The target is a glycosyltransferase subfamily 4-like N-terminal domain-containing protein from Alphaproteobacteria.

Target sequence: MKKYKLLYFVSEDEYFLSHKIFQAKDALKNKFDVMIICNFTKYEKRIRSKGFKTQNINFNRKSINPINNITCLIRLLKIIHTFKPNIIQCFALKPILITTIALS

The binder is a nanobody, numbered sequentially along its chain, that starts as: QVQLQESGGGLVQPGGSLRLSCSASGSDFIISLMGWYRQALGKQRELVANIFKDGDTDYIDSVKGRFTISRDNAKNMVYLQMNSLKPEDTAVYFCNAYAWRDDPYSVREDYWGQGTQVTVSS

This is the structural model for those sequences.
């Protein structure tokens, strides 16, 4: 049976642990394959220990630098091509915008 | 590849107790979610309980308060303490591991033990 793949794109690893961890655990219980992408600063090992795949994306929430956004978009396209998620959940404005462009 | 071996099944009277054990072996895999499923004669395999590597647990309603899942990560063991057993709990119990290679692009897979019979006499 095909496994559904769920990608979480969050701006901060702390936000995932505090706000999305229970939804993501429910997905694992239903045999989804779950990956978290963000610019991990503190909690990547802790998130992996809970059963999640992780990929770092060099995302600067405060930067308006277009080169960082283009680099982030290229990285996201590579992750999408390789992981092939069925569902992408984005949290915060900048992940939503980058993901919307990546999927257009 | 993950290999699972269950033990602890048997015949018990109603109201009795059994403790199931499952050992997990294998290298290069991350086993993040383990659980117990059961299959009664003529029925589909159903979840009984899950436990995450961090110790967080989940149970189906019919076993809450009677069954306790626990995990020893150092020994790669998972246990199911079954108390106040009922004839309806009669089934083959399967250990399950939901695991992946330490490569975020690898496919997660279910691994199953051979099963252990639990019979609660009527």
């Amino acid at each position: 049976m095909k496994k559904y793949k769920l990608l979480y794109f969050v701006s901060e690893d702390e936000y995932f642990l505090s706000h999305k961890i229970f939804q993501a655990k429910d997905a694992l219980k239903n045999k989804f394959d779950v990956m978290i992408i963000c610019n991990f600063t503190k909690y990547e090992k802790r998130i992996r220990s809970k059963g999640f795949k992780t990929q770092n994306i060099n995302f600067n929430r405060k930067s308006i630098n277009p080169i960082n956004n283009i680099t982030c978009l290229i990285r996201l396209l590579k992750i999408i091509h390789t992981f092939k998620p069925n569902i992408i959940q984005c949290f915060a404005l900048k992940p939503i915008l980058i993901t919307t462009i990546a999927l257009s | 590849q993950v290999q699972l071996q269950e033990s602890g099944g048997g015949l018990v009277q109603p109201g009795g107790s059994l403790r199931l054990s499952c050992s997990a072996s294998g290298s290069d895999f991350i086993i993040s979610l383990m659980g117990w499923y059961r299959q009664a004669l003529g029925k589909q395999r159903e979840l009984v309980a899950n436990i995450f590597k961090d110790g967080d647990t989940d149970y189906i309603d019919s076993v809450k308060g009677r069954f306790t899942i626990s995990r020893d990560n150092a020994k790669n063991m998972v246990y199911l303490q079954m108390n106040s057993l009922k004839p309806e709990d009669t089934a083959v119990y399967f250990c399950n591991a939901y695991a992946w290679r330490d490569d975020p692009y690898s496919v997660r897979e279910d691994y199953w033990g051979q099963g252990t019979q639990v019979t609660v006499s009527s």

The target's site spans helices, strands and loops. It is rich in lysines (K3, K25, K29, K31, K50, K53), set around hydrophobic L28 and F32 and acidic D33. All structures and binding effects here are computed, not measured. Each mutant is compared with the parent sequence, the best design so far.

## Mutant 1

Q: What's the likely effect of L33E with Y105V?

A: Likely a large loss in binding. In the parent sequence, binder L33 rests against target K29, and binder Y105 against target M35, T82 and F83. The mutant has no reliable pose. Lost hydrophobic contact may explain this, but either swap could be responsible.

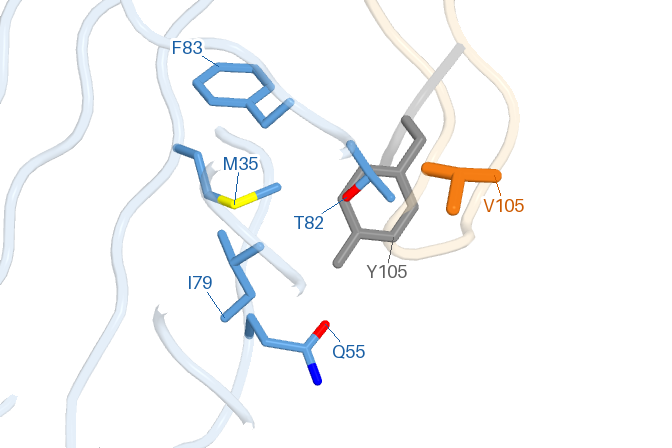
Y105V near target M35, T82 and F83, with the old side chain gray, the new orange and target residues blue. Only one of the repeated predictions is pictured each time, with dashes for its possible hydrogen bonds; the text follows the consensus of the predictions, so the two can differ.

## Mutant 2

Q: What happens to binding in the F52I mutant?

A: It likely drops sharply. Binder F52, in CDR2, lies against target K25, L28 and K29. Isoleucine is also hydrophobic but yields no dependable pose, suggesting that the phenyl ring's shape matters.

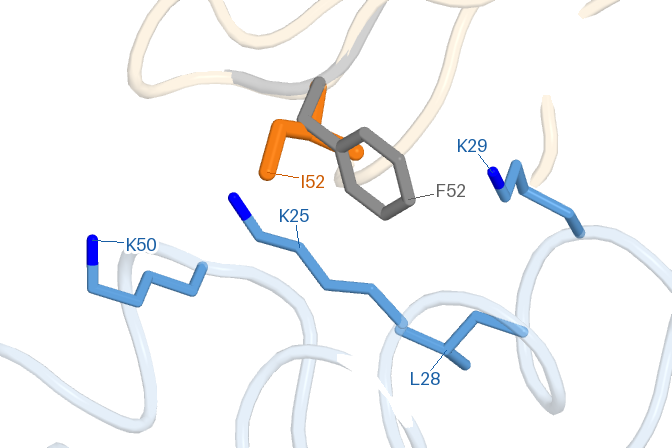
F52I overlaid on the parent pose, near target K25, L28 and K29.

## Mutant 3

Q: What consequence does D56G have for binding?

A: Predicted binding becomes weaker. Binder D56 forms a salt bridge with target K25, which glycine cannot make. That probably explains the loss, though the mutant's placement is uncertain.

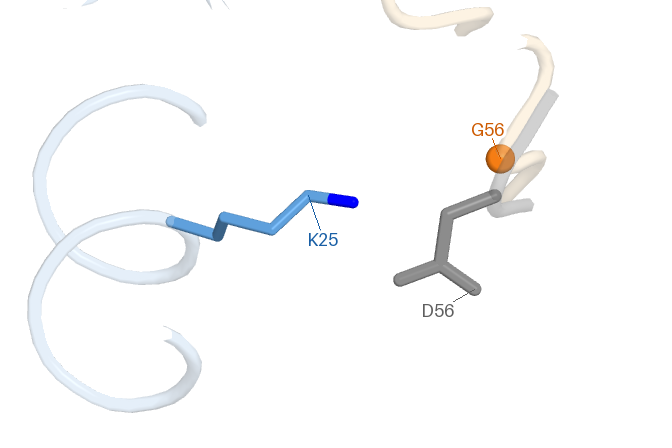
D56G beside target K25.

## Mutant 4

Q: Quick check on S32H with F52R: gain, loss, or wash?

A: A large predicted loss, with no clear pose. Binder S32 sits against target G51, where histidine may be crowded. Arginine would bring positive charge to the target lysines that binder F52 touches. Either could hurt.

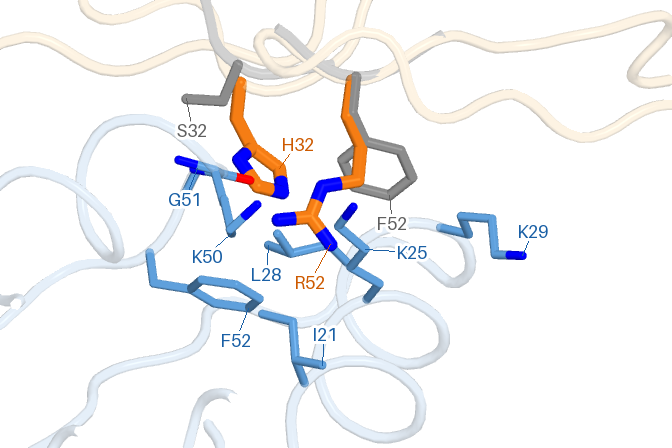
F52R and S32H overlaid on the parent pose, near target K25, K29 and G51.

## Mutant 5

Q: After S32V, how well does this nanobody bind?

A: Probably less well than before. No trustworthy pose emerges, but the spot against target G51 may suit a small, polar serine better than a branched valine.

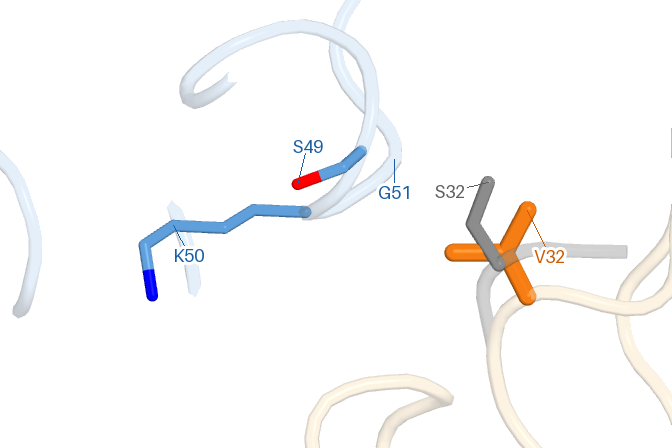
S32V near target S49, K50 and G51.

## Mutant 6

Q: What's the likely effect of D56G with W100F?

A: Likely a large loss, with the pose unresolved. The bridge to target K25 goes, and the ring lying against target K53 shrinks. D56G alone costs less, so W100F probably adds harm.

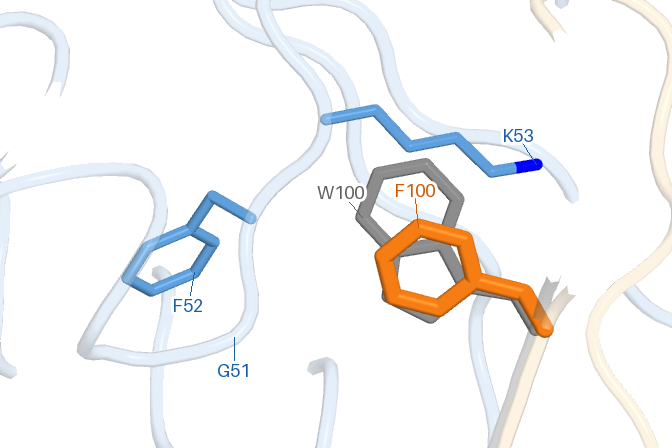
W100F overlaid on the parent pose, near target G51, F52 and K53.

## Mutant 7

Q: What happens to binding with R108Y and E109D?

A: It likely rises greatly. Binder R108, in CDR3, forms a salt bridge with target D33 but sits near the like charge of target K53. Tyrosine gives up that bridge, nestles against target L28, D33, V34 and K53, and hydrogen-bonds to the target backbone at G51 and K53. Binder D109 pairs with target K3, where E109 has no steady contact.

Relieved repulsion, broader packing and the new bridge may all contribute, outweighing contacts lost by binder P104 and Y105. Both swaps enter the parent sequence.

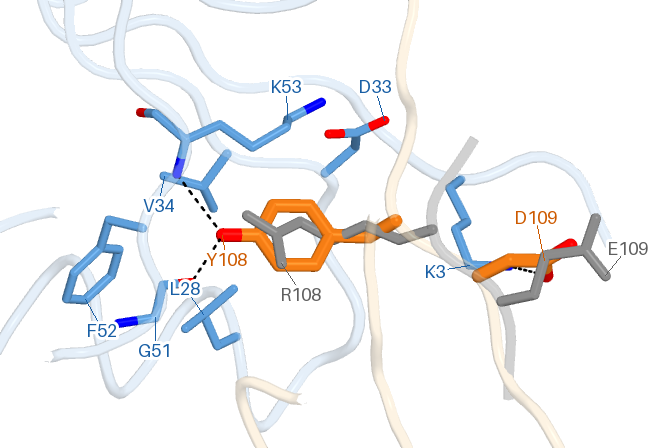
R108Y and E109D near target K3, L28, D33 and K53.

## Mutant 8

Q: What consequence does D102N have for binding?

A: Essentially none is predicted. Binder D102 loses its salt bridge to target R48 on becoming neutral asparagine, so this pairing seems to add little. The parent sequence keeps D102.

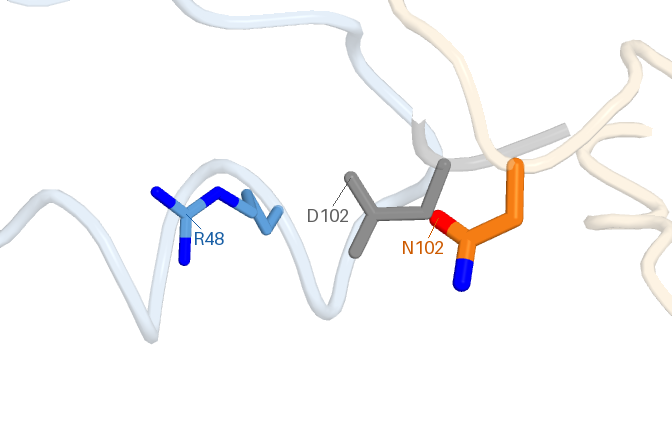
D102N beside target R48.

## Mutant 9

Q: D54G with Y108L: gain, loss, or wash?

A: A large predicted loss, without a reliable pose. Glycine cannot keep binder D54's bridges to target K25 and K50, and leucine lacks tyrosine's ring and hydrogen-bonding hydroxyl. Their separate costs are unknown.

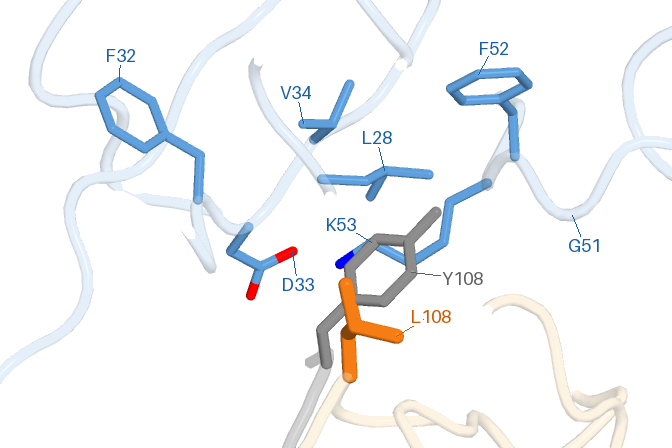
Y108L overlaid on the parent pose, near target L28, D33 and K53.

## Mutant 10

Q: After F52W and D56N, how well does the nanobody bind?

A: Probably far less well, and its placement is uncertain. Tryptophan may be too bulky against target K25, L28 and K29, while asparagine removes a charge that pairs with target K25.

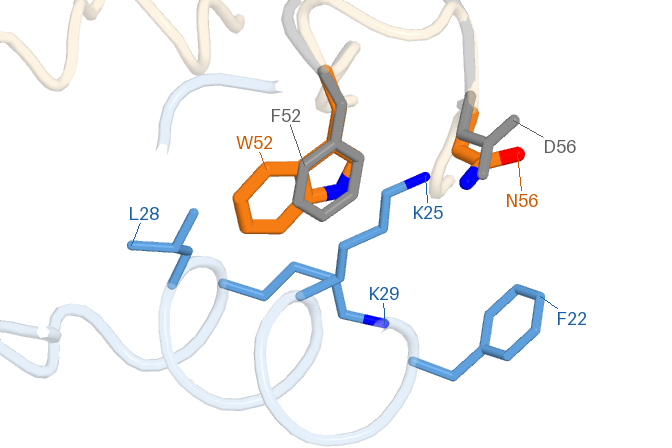
F52W and D56N overlaid on the parent pose, near target K25, L28 and K29.

## Mutant 11

Q: What's the likely effect of V107P with Y108R?

A: Likely a large loss. Binder position 107 only grazes the target either way. Arginine regains its bridge to target D33 but again sits near target K53, and binder D109 loses target K3. Repulsion is a plausible cause, though proline may also constrain the loop.

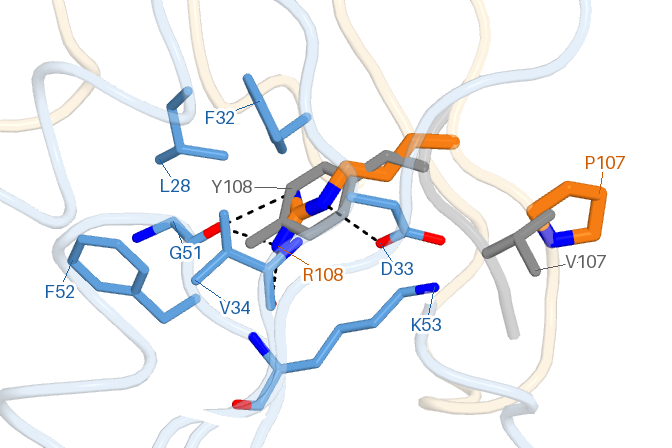
Y108R and V107P near target L28, D33 and K53.

## Mutant 12

Q: What happens to binding with D56N and Y108D?

A: It likely falls steeply, and no dependable pose remains. Asparagine forfeits the salt bridge to target K25, while aspartate would put negative charge beside target D33. Both may contribute.

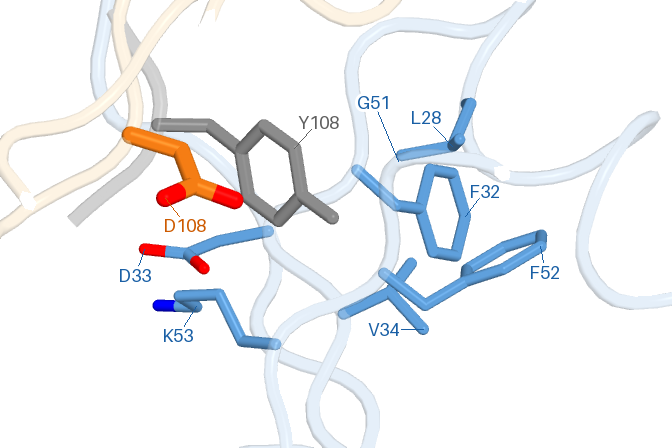
Y108D overlaid on the parent pose, near target D33 and K53.

## Mutant 13

Q: What consequence do Y98V and D109V have for binding?

A: Predicted binding becomes weaker. Binder Y98 touches target K3, L28, K31 and F32, hydrogen-bonding to the backbone of the last two. The shorter valine only brushes target L28 and K31. D109V also removes a bridge to target K3, so neither swap can be singled out.

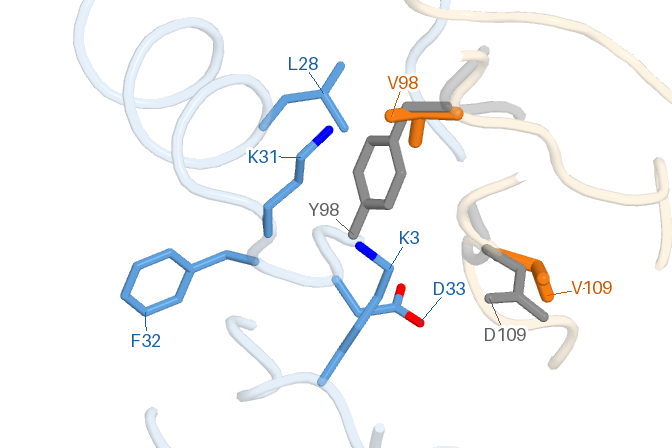
Y98V and D109V near target K3, L28, K31 and F32.

## Mutant 14

Q: Quick check on F29Y with K53L: gain, loss, or wash?

A: A predicted gain. Binder position 29 has no steady target contact before or after, and binder position 53 touches target S49 and K50 throughout, so the contacts don't explain it. Removing positive charge near target K50 may help. Both swaps join the parent sequence.

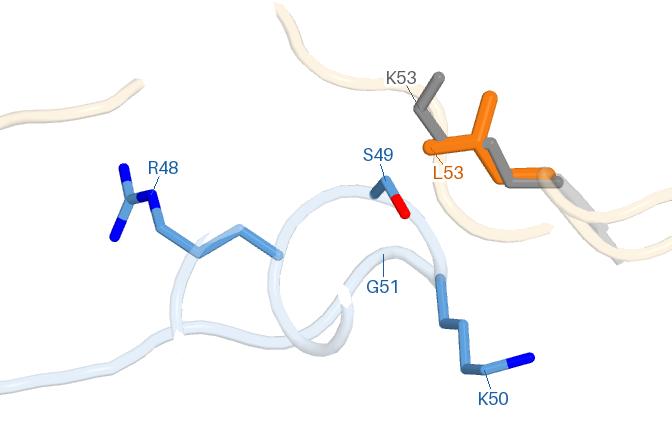
Binder K53L near target S49 and K50.

## Mutant 15

Q: After L53S and Y108W, how well does the nanobody bind?

A: Probably far less well. Serine trades packing against target S49 and K50 for a hydrogen bond to the S49 backbone. Tryptophan hydrogen-bonds to target D33 but loses tyrosine's bonds to the target backbone. Binder Y98 and W100 also lose contacts, perhaps disturbed by the larger ring.

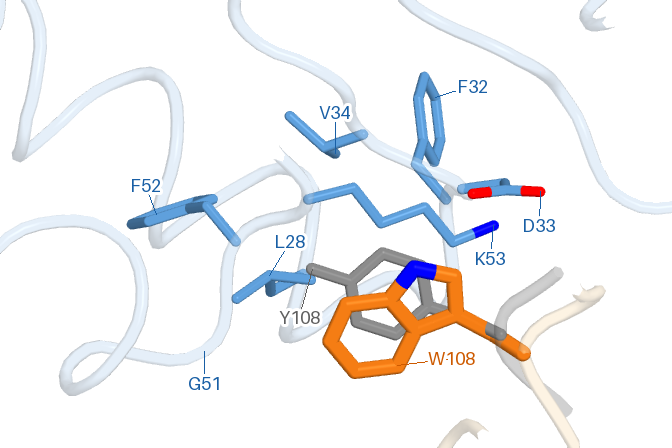
Y108W near target L28, D33, G51 and K53.

## Mutant 16

Q: What's the likely effect of Y105R with Y108W?

A: Likely a loss. Binder Y105 touches target T82, whereas arginine finds no steady partner. Tryptophan lies against target L28, D33, F52 and K53, again without tyrosine's hydrogen bonds. Either change may be responsible.

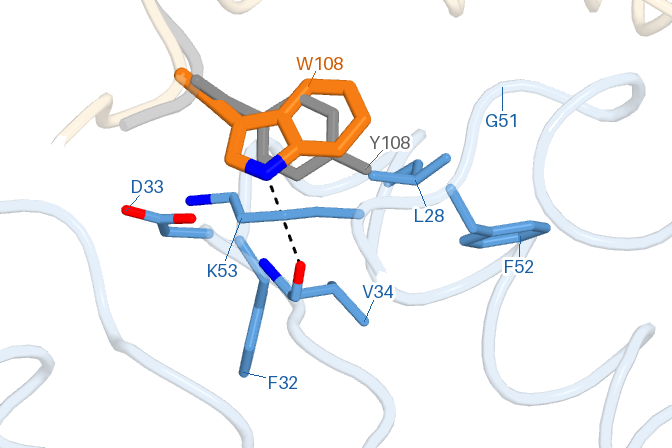
Y108W near target L28, D33, F52 and K53.

## Mutant 17

Q: What happens to binding in the Y108Q mutant?

A: It likely goes up. Glutamine gives up tyrosine's broad contacts, touching target D33 and hydrogen-bonding to it through its own backbone. Meanwhile, binder P104 regains a backbone hydrogen bond to target K53 and settles against target K53 and Q55. A slimmer, neutral, polar side chain may let CDR3 seat better. The swap is kept.

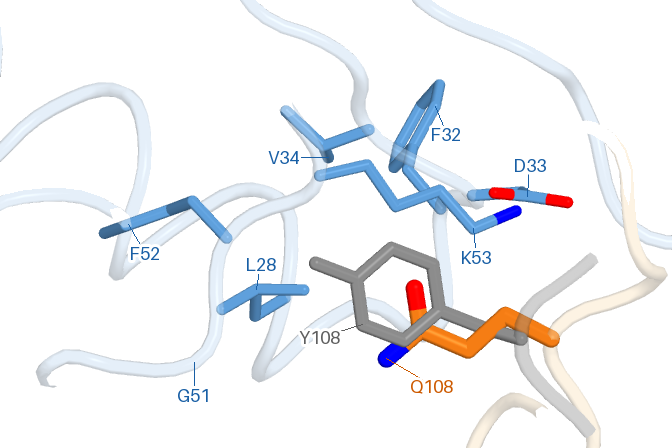
Y108Q near target D33 and K53.

## The resulting design

Mutant 17 is the best overall, with predicted binding far better than the start. It carries F29Y, K53L, R108Q and E109D.

Final sequence: QVQLQESGGGLVQPGGSLRLSCSASGSDYIISLMGWYRQALGKQRELVANIFLDGDTDYIDSVKGRFTISRDNAKNMVYLQMNSLKPEDTAVYFCNAYAWRDDPYSVQDDYWGQGTQVTVSS

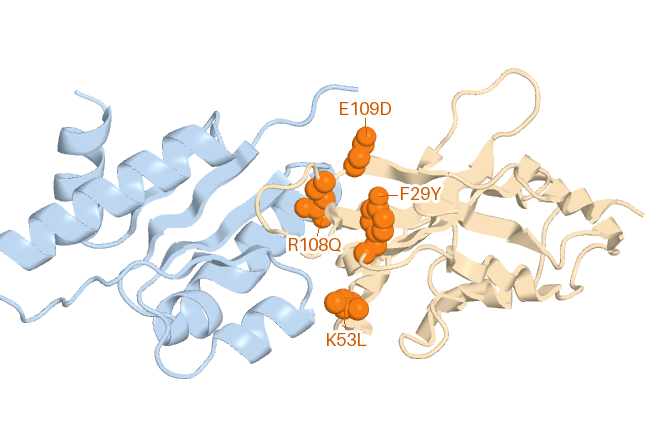
The final complex, target pale blue and binder pale orange, with side chains that differ from the start as orange spheres.

## What this target wants

The predictions favor acidic side chains facing the target's lysines. Binder D54 and D56 pair with target K25, D54 also with K50, and binder D109 with target K3. Binder D58 and D110 make similar bridges but are untested, while the bridge to target R48 seems dispensable.

For packing, the predictions favor keeping the binder's aromatic F52, Y98, W100 and Y105, a small serine at 32, and leucines at 33 and 53. Of these, only positions 32 and 52 are tested alone. At binder position 108, neutral, polar glutamine fares best, ahead of tyrosine.

They argue against positive charge beside target lysines, stripping acids from CDR2, and replacing binder F52. Leucine, aspartate and tryptophan at 108 also appear only in mutants with weaker predicted binding, though always alongside another swap.